The target is the probable glycine cleavage system H protein from Thermococcus gammatolerans.

Target sequence: MIEVGEYKVKEGLYYTKDHEWAKVLDDGTVLVGITDYAQKELGDLAYVELPEVGKEVNKGDVLCEIESVKAVSEVYAPVSGEVIEVNEALEDSPELLNEDPYENWIAKLKPSNLDEELKELMDAEAYAKYLESL

Starting binder: GNGPVLSEKELRRAKNYIRLLAKRIPTLDPEIIVERVLYRLETESRFFRKLGISRSRLVAIIREVVEEEIERRRQ

This is the structural model for those sequences.
Amino acid sequence: MIEVGEYKVKEGLYYTKDHEWAKVLDDGTVLVGITDYAQKELGDLAYVELPEVGKEVNKGDVLCEIESVKAVSEVYAPVSGEVIEVNEALEDSPELLNEDPYENWIAKLKPSNLDEELKELMDAEAYAKYLESL
Amino acid sequence: GNGPVLSEKELRRAKNYIRLLAKRIPTLDPEIIVERVLYRLETESRFFRKLGISRSRLVAIIREVVEEEIERRRQ
């Protein structure tokens, strides 16, 4: 775990500039979530509009929306793929994203262009440096 | 017309959302809290927009939660 001021950055993940993370699993599927920075900036989460299983997205498309006490925000797809599973616990307990955003993934993707698209993402050290520049 | 009937789960989620918003409004005037919560939910929330409930039903739910919050503050 890397720390940037009050923000935590988990090692072993890929990151976007929009504060999403991607975890590549051993079976080649990808978990997607929001970072500790994102959840702290959003404040208390009130609602997660989970994507439909079967939804196809391109990298950078809106994957889903989340609503906090401060704002409504989009979660952008870090890689292209198909949504094959969603974390249904977030429907009743959106505050899990505040408690541990790295343990509480939002959606699982079957990626369609993973090797190329990972090259465009930051690793934990690069994301930590990006946070320092904000 | 009549809006859809909320499931028990949908109603719980709606009340929890309203409670989070109401807690951030630091007045004991229930009409101010109701007005601000209603404005936020009608203009910004996709959750409440998708519920499709009538405005009068939404206001009734907001008032119930706001009354609970004011009672909590008074101790």
């Amino acid at each position: 775990m890397i720390e940037v001021g009050e923000y935590k950055v988990k090692e072993g993940l890929y990151y976007t500039k929009d504060h999403e993370w991607a975890k590549v699993l051993d079976d080649g599927t990808v978990l997607v979530g929001i970072t500790d920075y994102a959840q702290k900036e959003l404040g208390d989460l009130a609602y997660v509009e989970l994507p439909e299983v079967g939804k196809e997205v391109n990298k950078g498309d809106v994957l889903c929306e989340i609503e906090s006490v401060k704002a409504v925000s989009e979660v952008y797809a870090p890689v292209s793929g198909e949504v094959i599973e969603v974390n249904e616990a977030l429907e009743d307990s959106p505050e899990l994203l505040n408690e541990d955003p790295y343990e509480n993934w939002i959606a699982k993707l079957k990626p369609s262009n993973l090797d190329e698209e990972l090259k465009e993402l930051m690793d934990a050290e690069a994301y930590a440096k990006y946070l320092e520049s904000l | 017309g009549n809006g859809p009937v909320l499931s028990e789960k949908e109603l719980r989620r709606a009340k929890n959302y309203i409670r989070l918003l109401a807690k951030r409004i630091p007045t004991l005037d229930p009409e101010i809290i109701v007005e601000r919560v209603l404005y936020r939910l009608e203009t910004e929330s996709r959750f409440f927009r998708k519920l499709g409930i009538s405005r009068s039903r939404l206001v009734a739910i907001i008032r119930e939660v706001v009354e609970e919050e004011i009672e909590r503050r008074r101790q």

All the structures and outcomes here are computed predictions, not measurements.

The first mutant, R13P, is predicted to hurt binding. R13, in the binder's first helix, forms salt bridges with target E91 and D92, packs against E91 and hydrogen-bonds to its backbone. Proline only grazes E91. Losing a positive charge beside this acidic pair is a likely cause, and proline may also distort the helix. The starting design remains the baseline, the best binder so far.

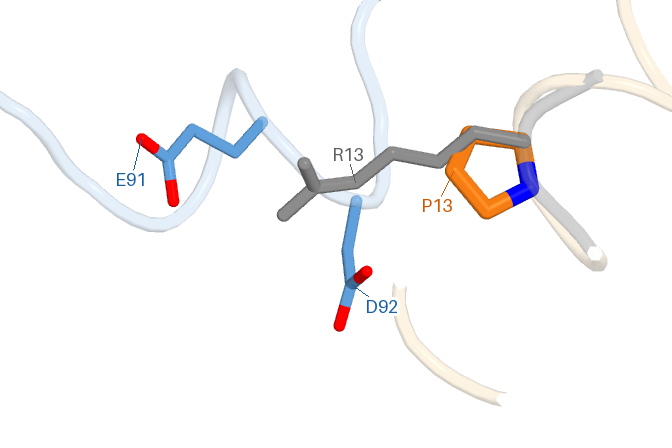
R13P beside target E91 and D92, with the old side chain gray, the new one orange and target residues blue. Only one of the repeated predictions is pictured each time, with dashes for its possible hydrogen bonds; the description keeps to bonds found in a majority of the models.

With S45D, predicted binding suffers badly. S45 sits in the loop between the binder's second and third helices and hydrogen-bonds to target E67. The mutant has no reliable docked pose, so I can only infer the cause: aspartate replaces a small hydrogen-bond donor with a negative charge right beside a glutamate.

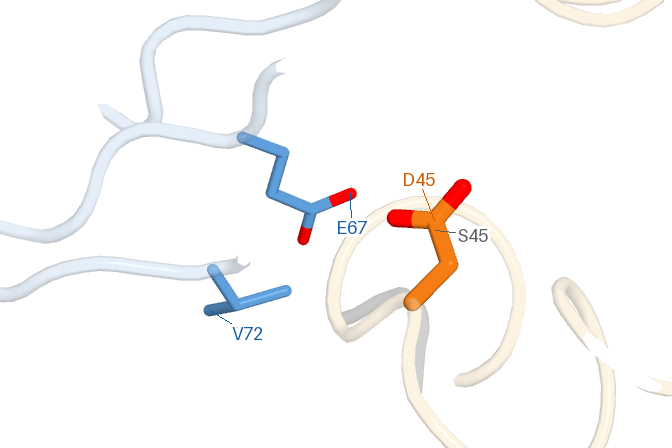
S45D overlaid on the baseline pose, near target E67 and V72.

For R46F, predicted affinity is lower than the baseline's. R46, in the binder's third helix, makes salt bridges with target E49 and E65. Phenylalanine still packs on E65, adds contact with V72 and keeps the main-chain hydrogen bond to E67, but it cannot pair with a carboxylate. The extra packing apparently does not pay for the lost charge.

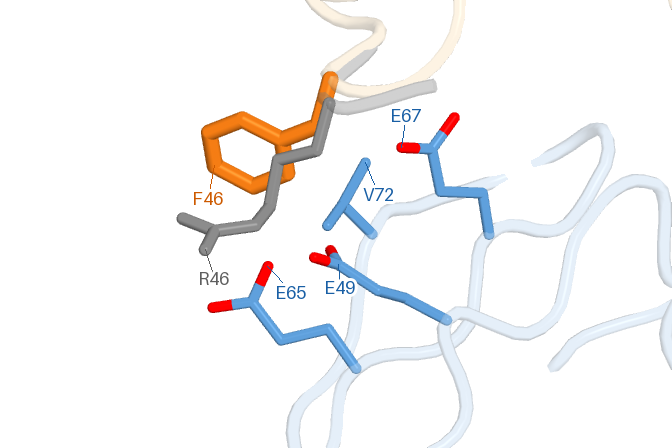
R46F with target E49, E65, E67 and V72.

Following S45V, modelled affinity decreases sharply, and no convincing complex emerges. Valine is uncharged, so repulsion cannot be the general explanation at this binder position. Like aspartate, it lacks the hydroxyl that serine offers target E67, and its branched side chain may also crowd the loop.

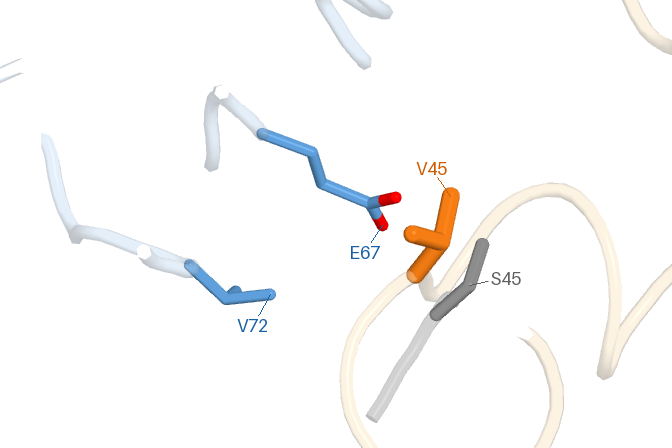
S45V overlaid on the baseline pose, near target E67 and V72.

With L20V, the binder is predicted to hold the target more firmly. Leucine, in the first helix, packs on target D44 and A46, whereas valine packs only on A46. The gains appear elsewhere: binder R13 now lies against target Y47 and hydrogen-bonds to the V48 backbone, and binder R24 pairs with D44. Meanwhile R13 gives up its salt bridge to target D92, and binder R46 its bridge to E49. My reading is that the shorter side chain lets the helix settle more favorably against the target. L20V joins the baseline.

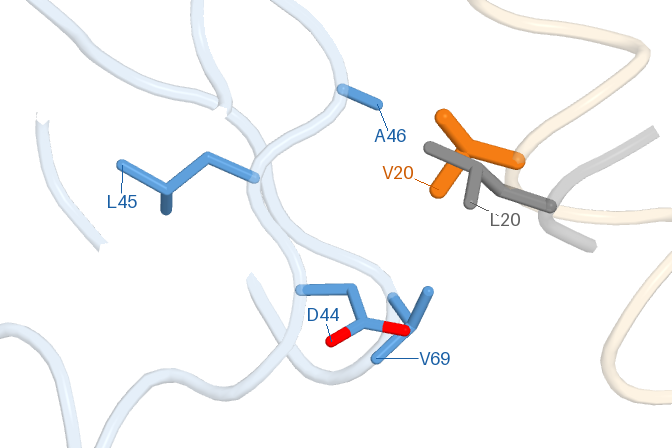
L20V with target D44, L45, A46 and V69.

The R40G mutant's predicted interaction loses a great deal of strength. From the binder's second helix, R40 hydrogen-bonds to the backbone of target S68 and V69 and packs on V69. Arginine suits this job because it can carry its donors a long way to exposed carbonyls. Glycine removes the side chain and may loosen the helix, and the mutant cannot be placed with confidence.

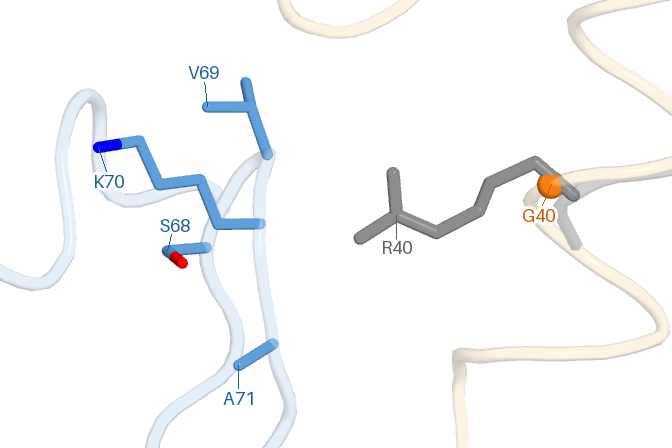
R40G overlaid on the baseline pose, beside target S68, V69, K70 and A71.

R40V also looks very damaging to predicted binding, again leaving no dependable pose. Valine restores some hydrophobic bulk to the binder, but has neither the reach nor the donors to engage the backbone of target S68 and V69. Together, the two substitutions suggest that the long polar side chain is what matters.

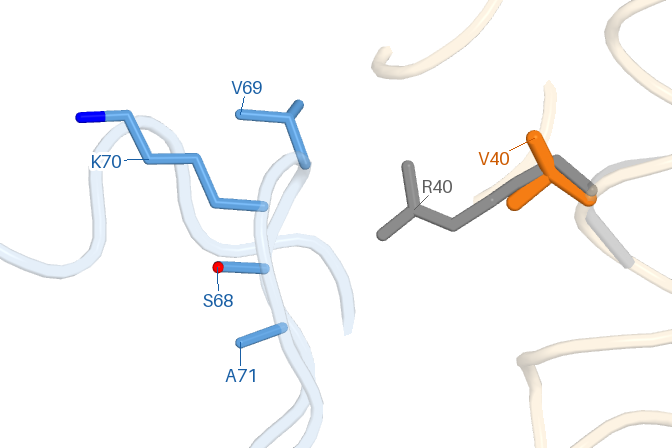
R40V overlaid on the baseline pose, beside target S68, V69, K70 and A71.

As for R46K, predicted binding suffers. In the present baseline, binder R46 packs on target E65 and V72 and forms salt bridges with E65 and E74. Lysine keeps all of this except the E74 bridge. The first helix changes partners too: R13 trades its contacts with target Y47 and V48 for salt bridges to E91 and D92, and K9 loses its bridge to E91. Positive charge alone seems insufficient, perhaps because arginine's broad guanidinium sets the docking geometry better.

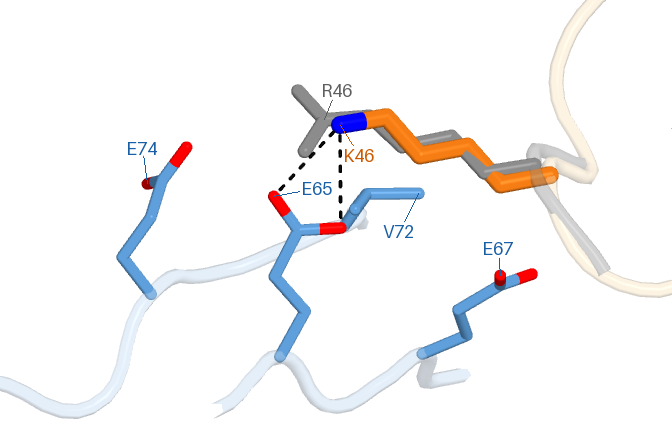
R46K with target E65, E67, V72 and E74.

The S45Y mutant has far lower predicted affinity than the baseline, and no trustworthy pose. Tyrosine does have a hydroxyl, but at the end of a large ring, probably too far out to replace serine's bond to target E67. This binder loop seems to need a donor that is also small.

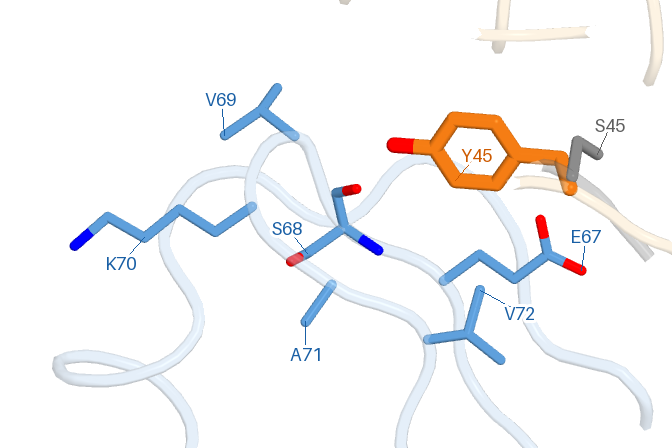
S45Y overlaid on the baseline pose, beside the target stretch from E67 to V72.

After L21A, expected affinity falls steeply. L21, in the binder's first helix, packs on target V69, and alanine can hardly reach it. Compare this with the neighboring position 20, where trimming helped: here the side chain probably needs its length to cover the hydrophobic valine in the target's loop.

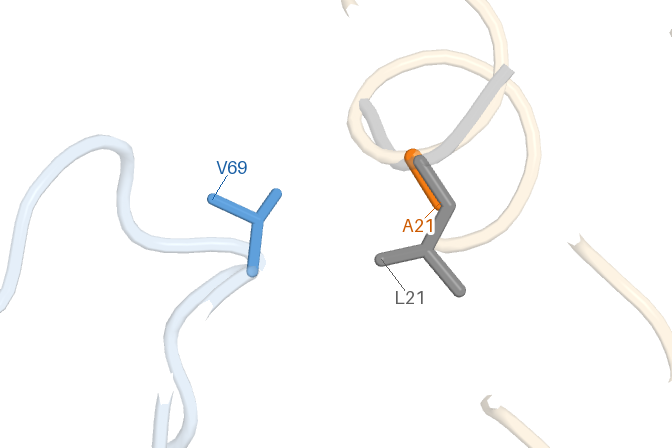
L21A beside target V69.

With R12G and Y17F together, the modelled binder holds the target much less firmly. Both are in the first helix. R12 forms a salt bridge with target D92, and glycine makes no lasting contact. Phenylalanine keeps the packing of Y17 on target A46, Y47 and E67, but lacks the hydroxyl that bonds to E67. Binder R40 also stops packing on V69. Either mutation could be costly, as could glycine's flexibility, and this mutant cannot separate them.

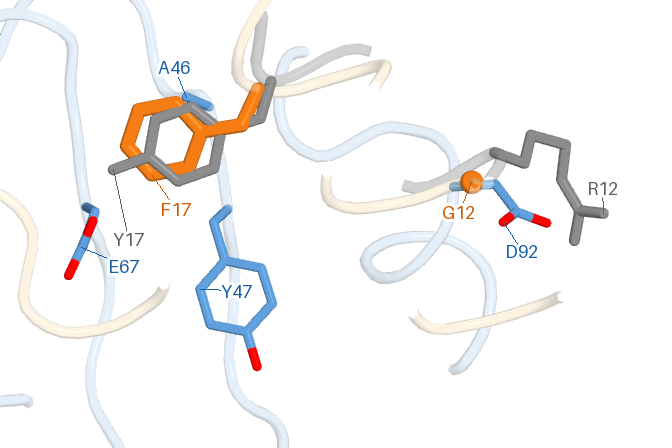
Y17F and R12G with target A46, Y47, E67 and D92.

The Y17H mutant's interaction is predicted to be far weaker than the baseline's, with no confidently placed complex. Histidine is aromatic and can donate a hydrogen bond, but it is shorter and more polar than tyrosine. It probably cannot both cover target A46 and Y47 and reach the E67 carboxylate.

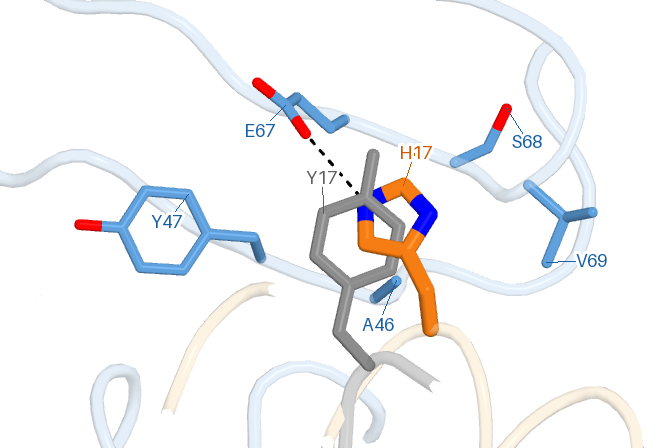
Y17H with target A46, Y47, E67, S68 and V69.

R24N is predicted to help binding. R24, late in the binder's first helix, makes a salt bridge with target D44 and packs on V69. Asparagine keeps the packing and meets D44 with a neutral hydrogen bond, while binder R40 loses its contacts with V69. The contacts do not explain the gain, though a short amide may be cheaper to hold in place than a flexible arginine. R24N is carried forward with L20V.

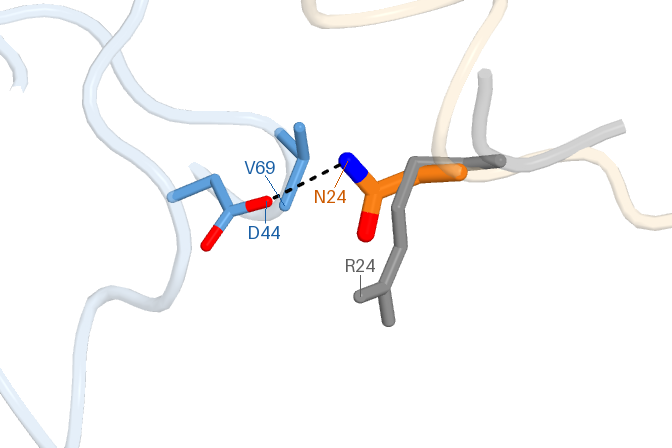
R24N with target D44 and V69.

For N24H combined with R46K, predicted binding worsens. Histidine keeps the bond to target D44 and the packing on V69, and also packs on D44, a contact that binder V20 has regained in this baseline and now loses. Binder R40 recovers its bond to the V69 backbone. Lysine pairs with target E65 and E74, whereas arginine here pairs only with E65, so missing E74 cannot be lysine's general problem. R46K is suspect from its earlier showing alone, but I cannot divide the loss between the mutations.

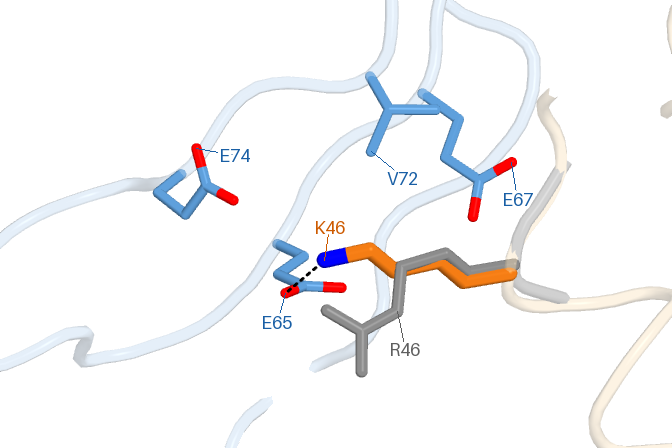
R46K with target E65, E67, V72 and E74.

The R13Y and L21F double mutant has lower predicted affinity than the baseline. Tyrosine still packs on target Y47 and E91, adds D92 and hydrogen-bonds to E91, but it lacks arginine's charge and its bonds to the V48 and E91 backbone. Phenylalanine spreads from target V69 onto A46 and S68. Elsewhere, binder K9 loses its salt bridge to E91, and R40 regains the V69 backbone. Broader packing does not guarantee improvement, although either ring could be responsible.

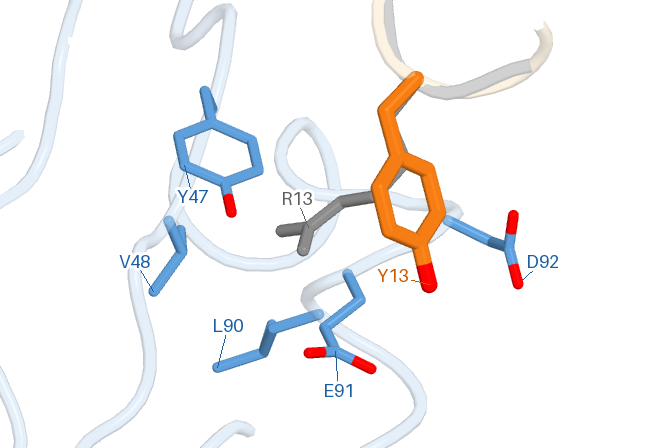
R13Y with target Y47, V48, L90, E91 and D92.

Following F47L, computed affinity drops a long way. Binder F47, in the third helix, packs on target Y47 while its main chain hydrogen-bonds to E67. Leucine still touches Y47, but the hydrogen bond disappears. Since that bond does not involve the side chain, I infer that the ring helps position the start of this helix over E67.

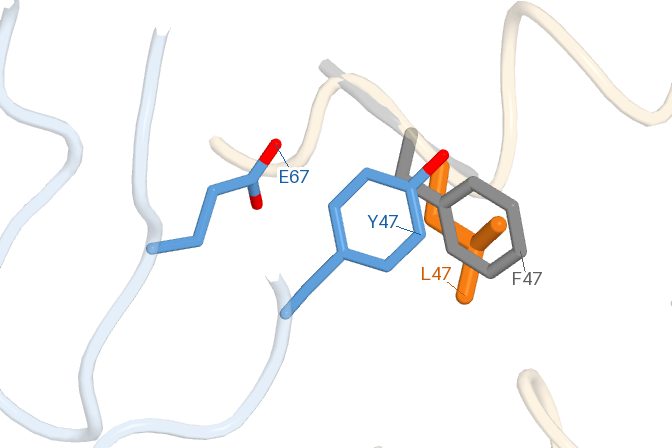
Binder F47L with target Y47 and E67.

With E44M and K50R, the binder is expected to grip the target more firmly. Binder E44, in the second helix, only brushes target K70 and V72, and methionine does much the same, with A71 also nearby. In the third helix, arginine keeps the salt bridge that K50 makes with target E49. Binder R40 regains its bond to the V69 backbone. Removing a negative charge near an acidic surface could help, as could a better pairing with E49, but neither is tested alone. Both mutations enter the baseline.

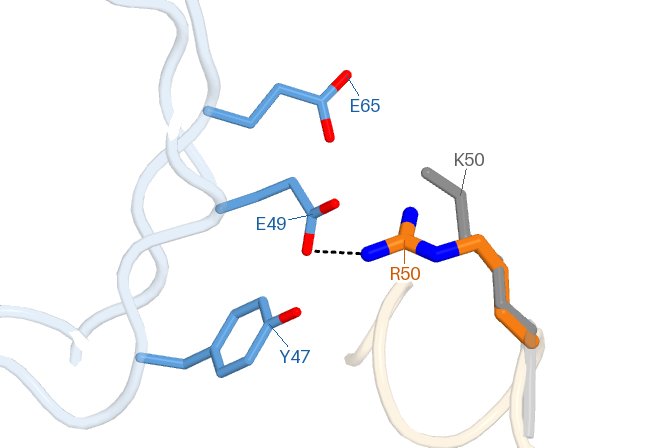
K50R with target Y47, E49 and E65.

The Y17N and S45Y double mutant is predicted to lose much of the baseline's binding strength, and it yields no credible pose. Both original binder residues hydrogen-bond to target E67, and asparagine also gives up the ring that packs on A46 and Y47. S45Y was already very damaging alone, so this says little about Y17N itself.

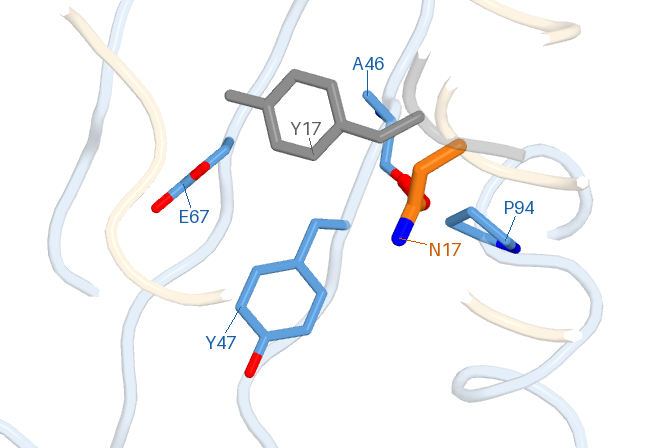
Y17N with target A46, Y47, E67 and P94.

The best design overall carries L20V, R24N, E44M and K50R. It is predicted to bind far better than the starting design, and its interface is modelled with confidence.

Final binder: GNGPVLSEKELRRAKNYIRVLAKNIPTLDPEIIVERVLYRLETMSRFFRRLGISRSRLVAIIREVVEEEIERRRQ

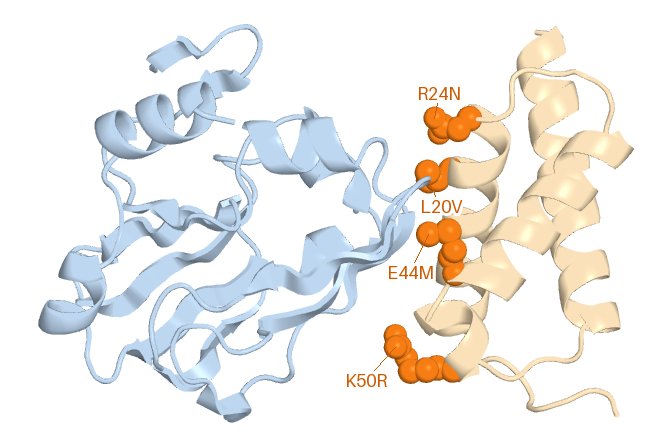
The final complex, with the target pale blue, the binder pale orange and side chains that differ from the start shown as orange spheres.

The predictions favor a binder organized around target E67, which takes hydrogen bonds from the hydroxyls of binder Y17 and S45 and from the main chain of R46 and F47. Position 45 wants serine, since acidic, branched and bulky replacements all fare very poorly. Position 17 appears to need tyrosine's combination of ring and reach, and position 47 does much better with phenylalanine than leucine against target Y47.

Around that center, side-chain size matters. The models prefer a compact valine at binder position 20 against target A46, a full leucine at 21 against V69, and asparagine at 24 for D44. Binder position 40 needs a long donor such as arginine to reach the target backbone at S68 and V69.

The acidic flanks favor positive charge. Binder K9, R12 and R13 face target E91 and D92, with R13 also bonding to the target backbone. Binder R46 serves E65 and E74, and is preferred over lysine or phenylalanine. R50 pairs with target E49, though its benefit is seen only together with M44. What the predictions argue against is putting an acid beside E67, stripping away these hydrogen-bond donors, placing proline or glycine at helical contact positions, or trading a well-placed polar interaction for extra aromatic packing.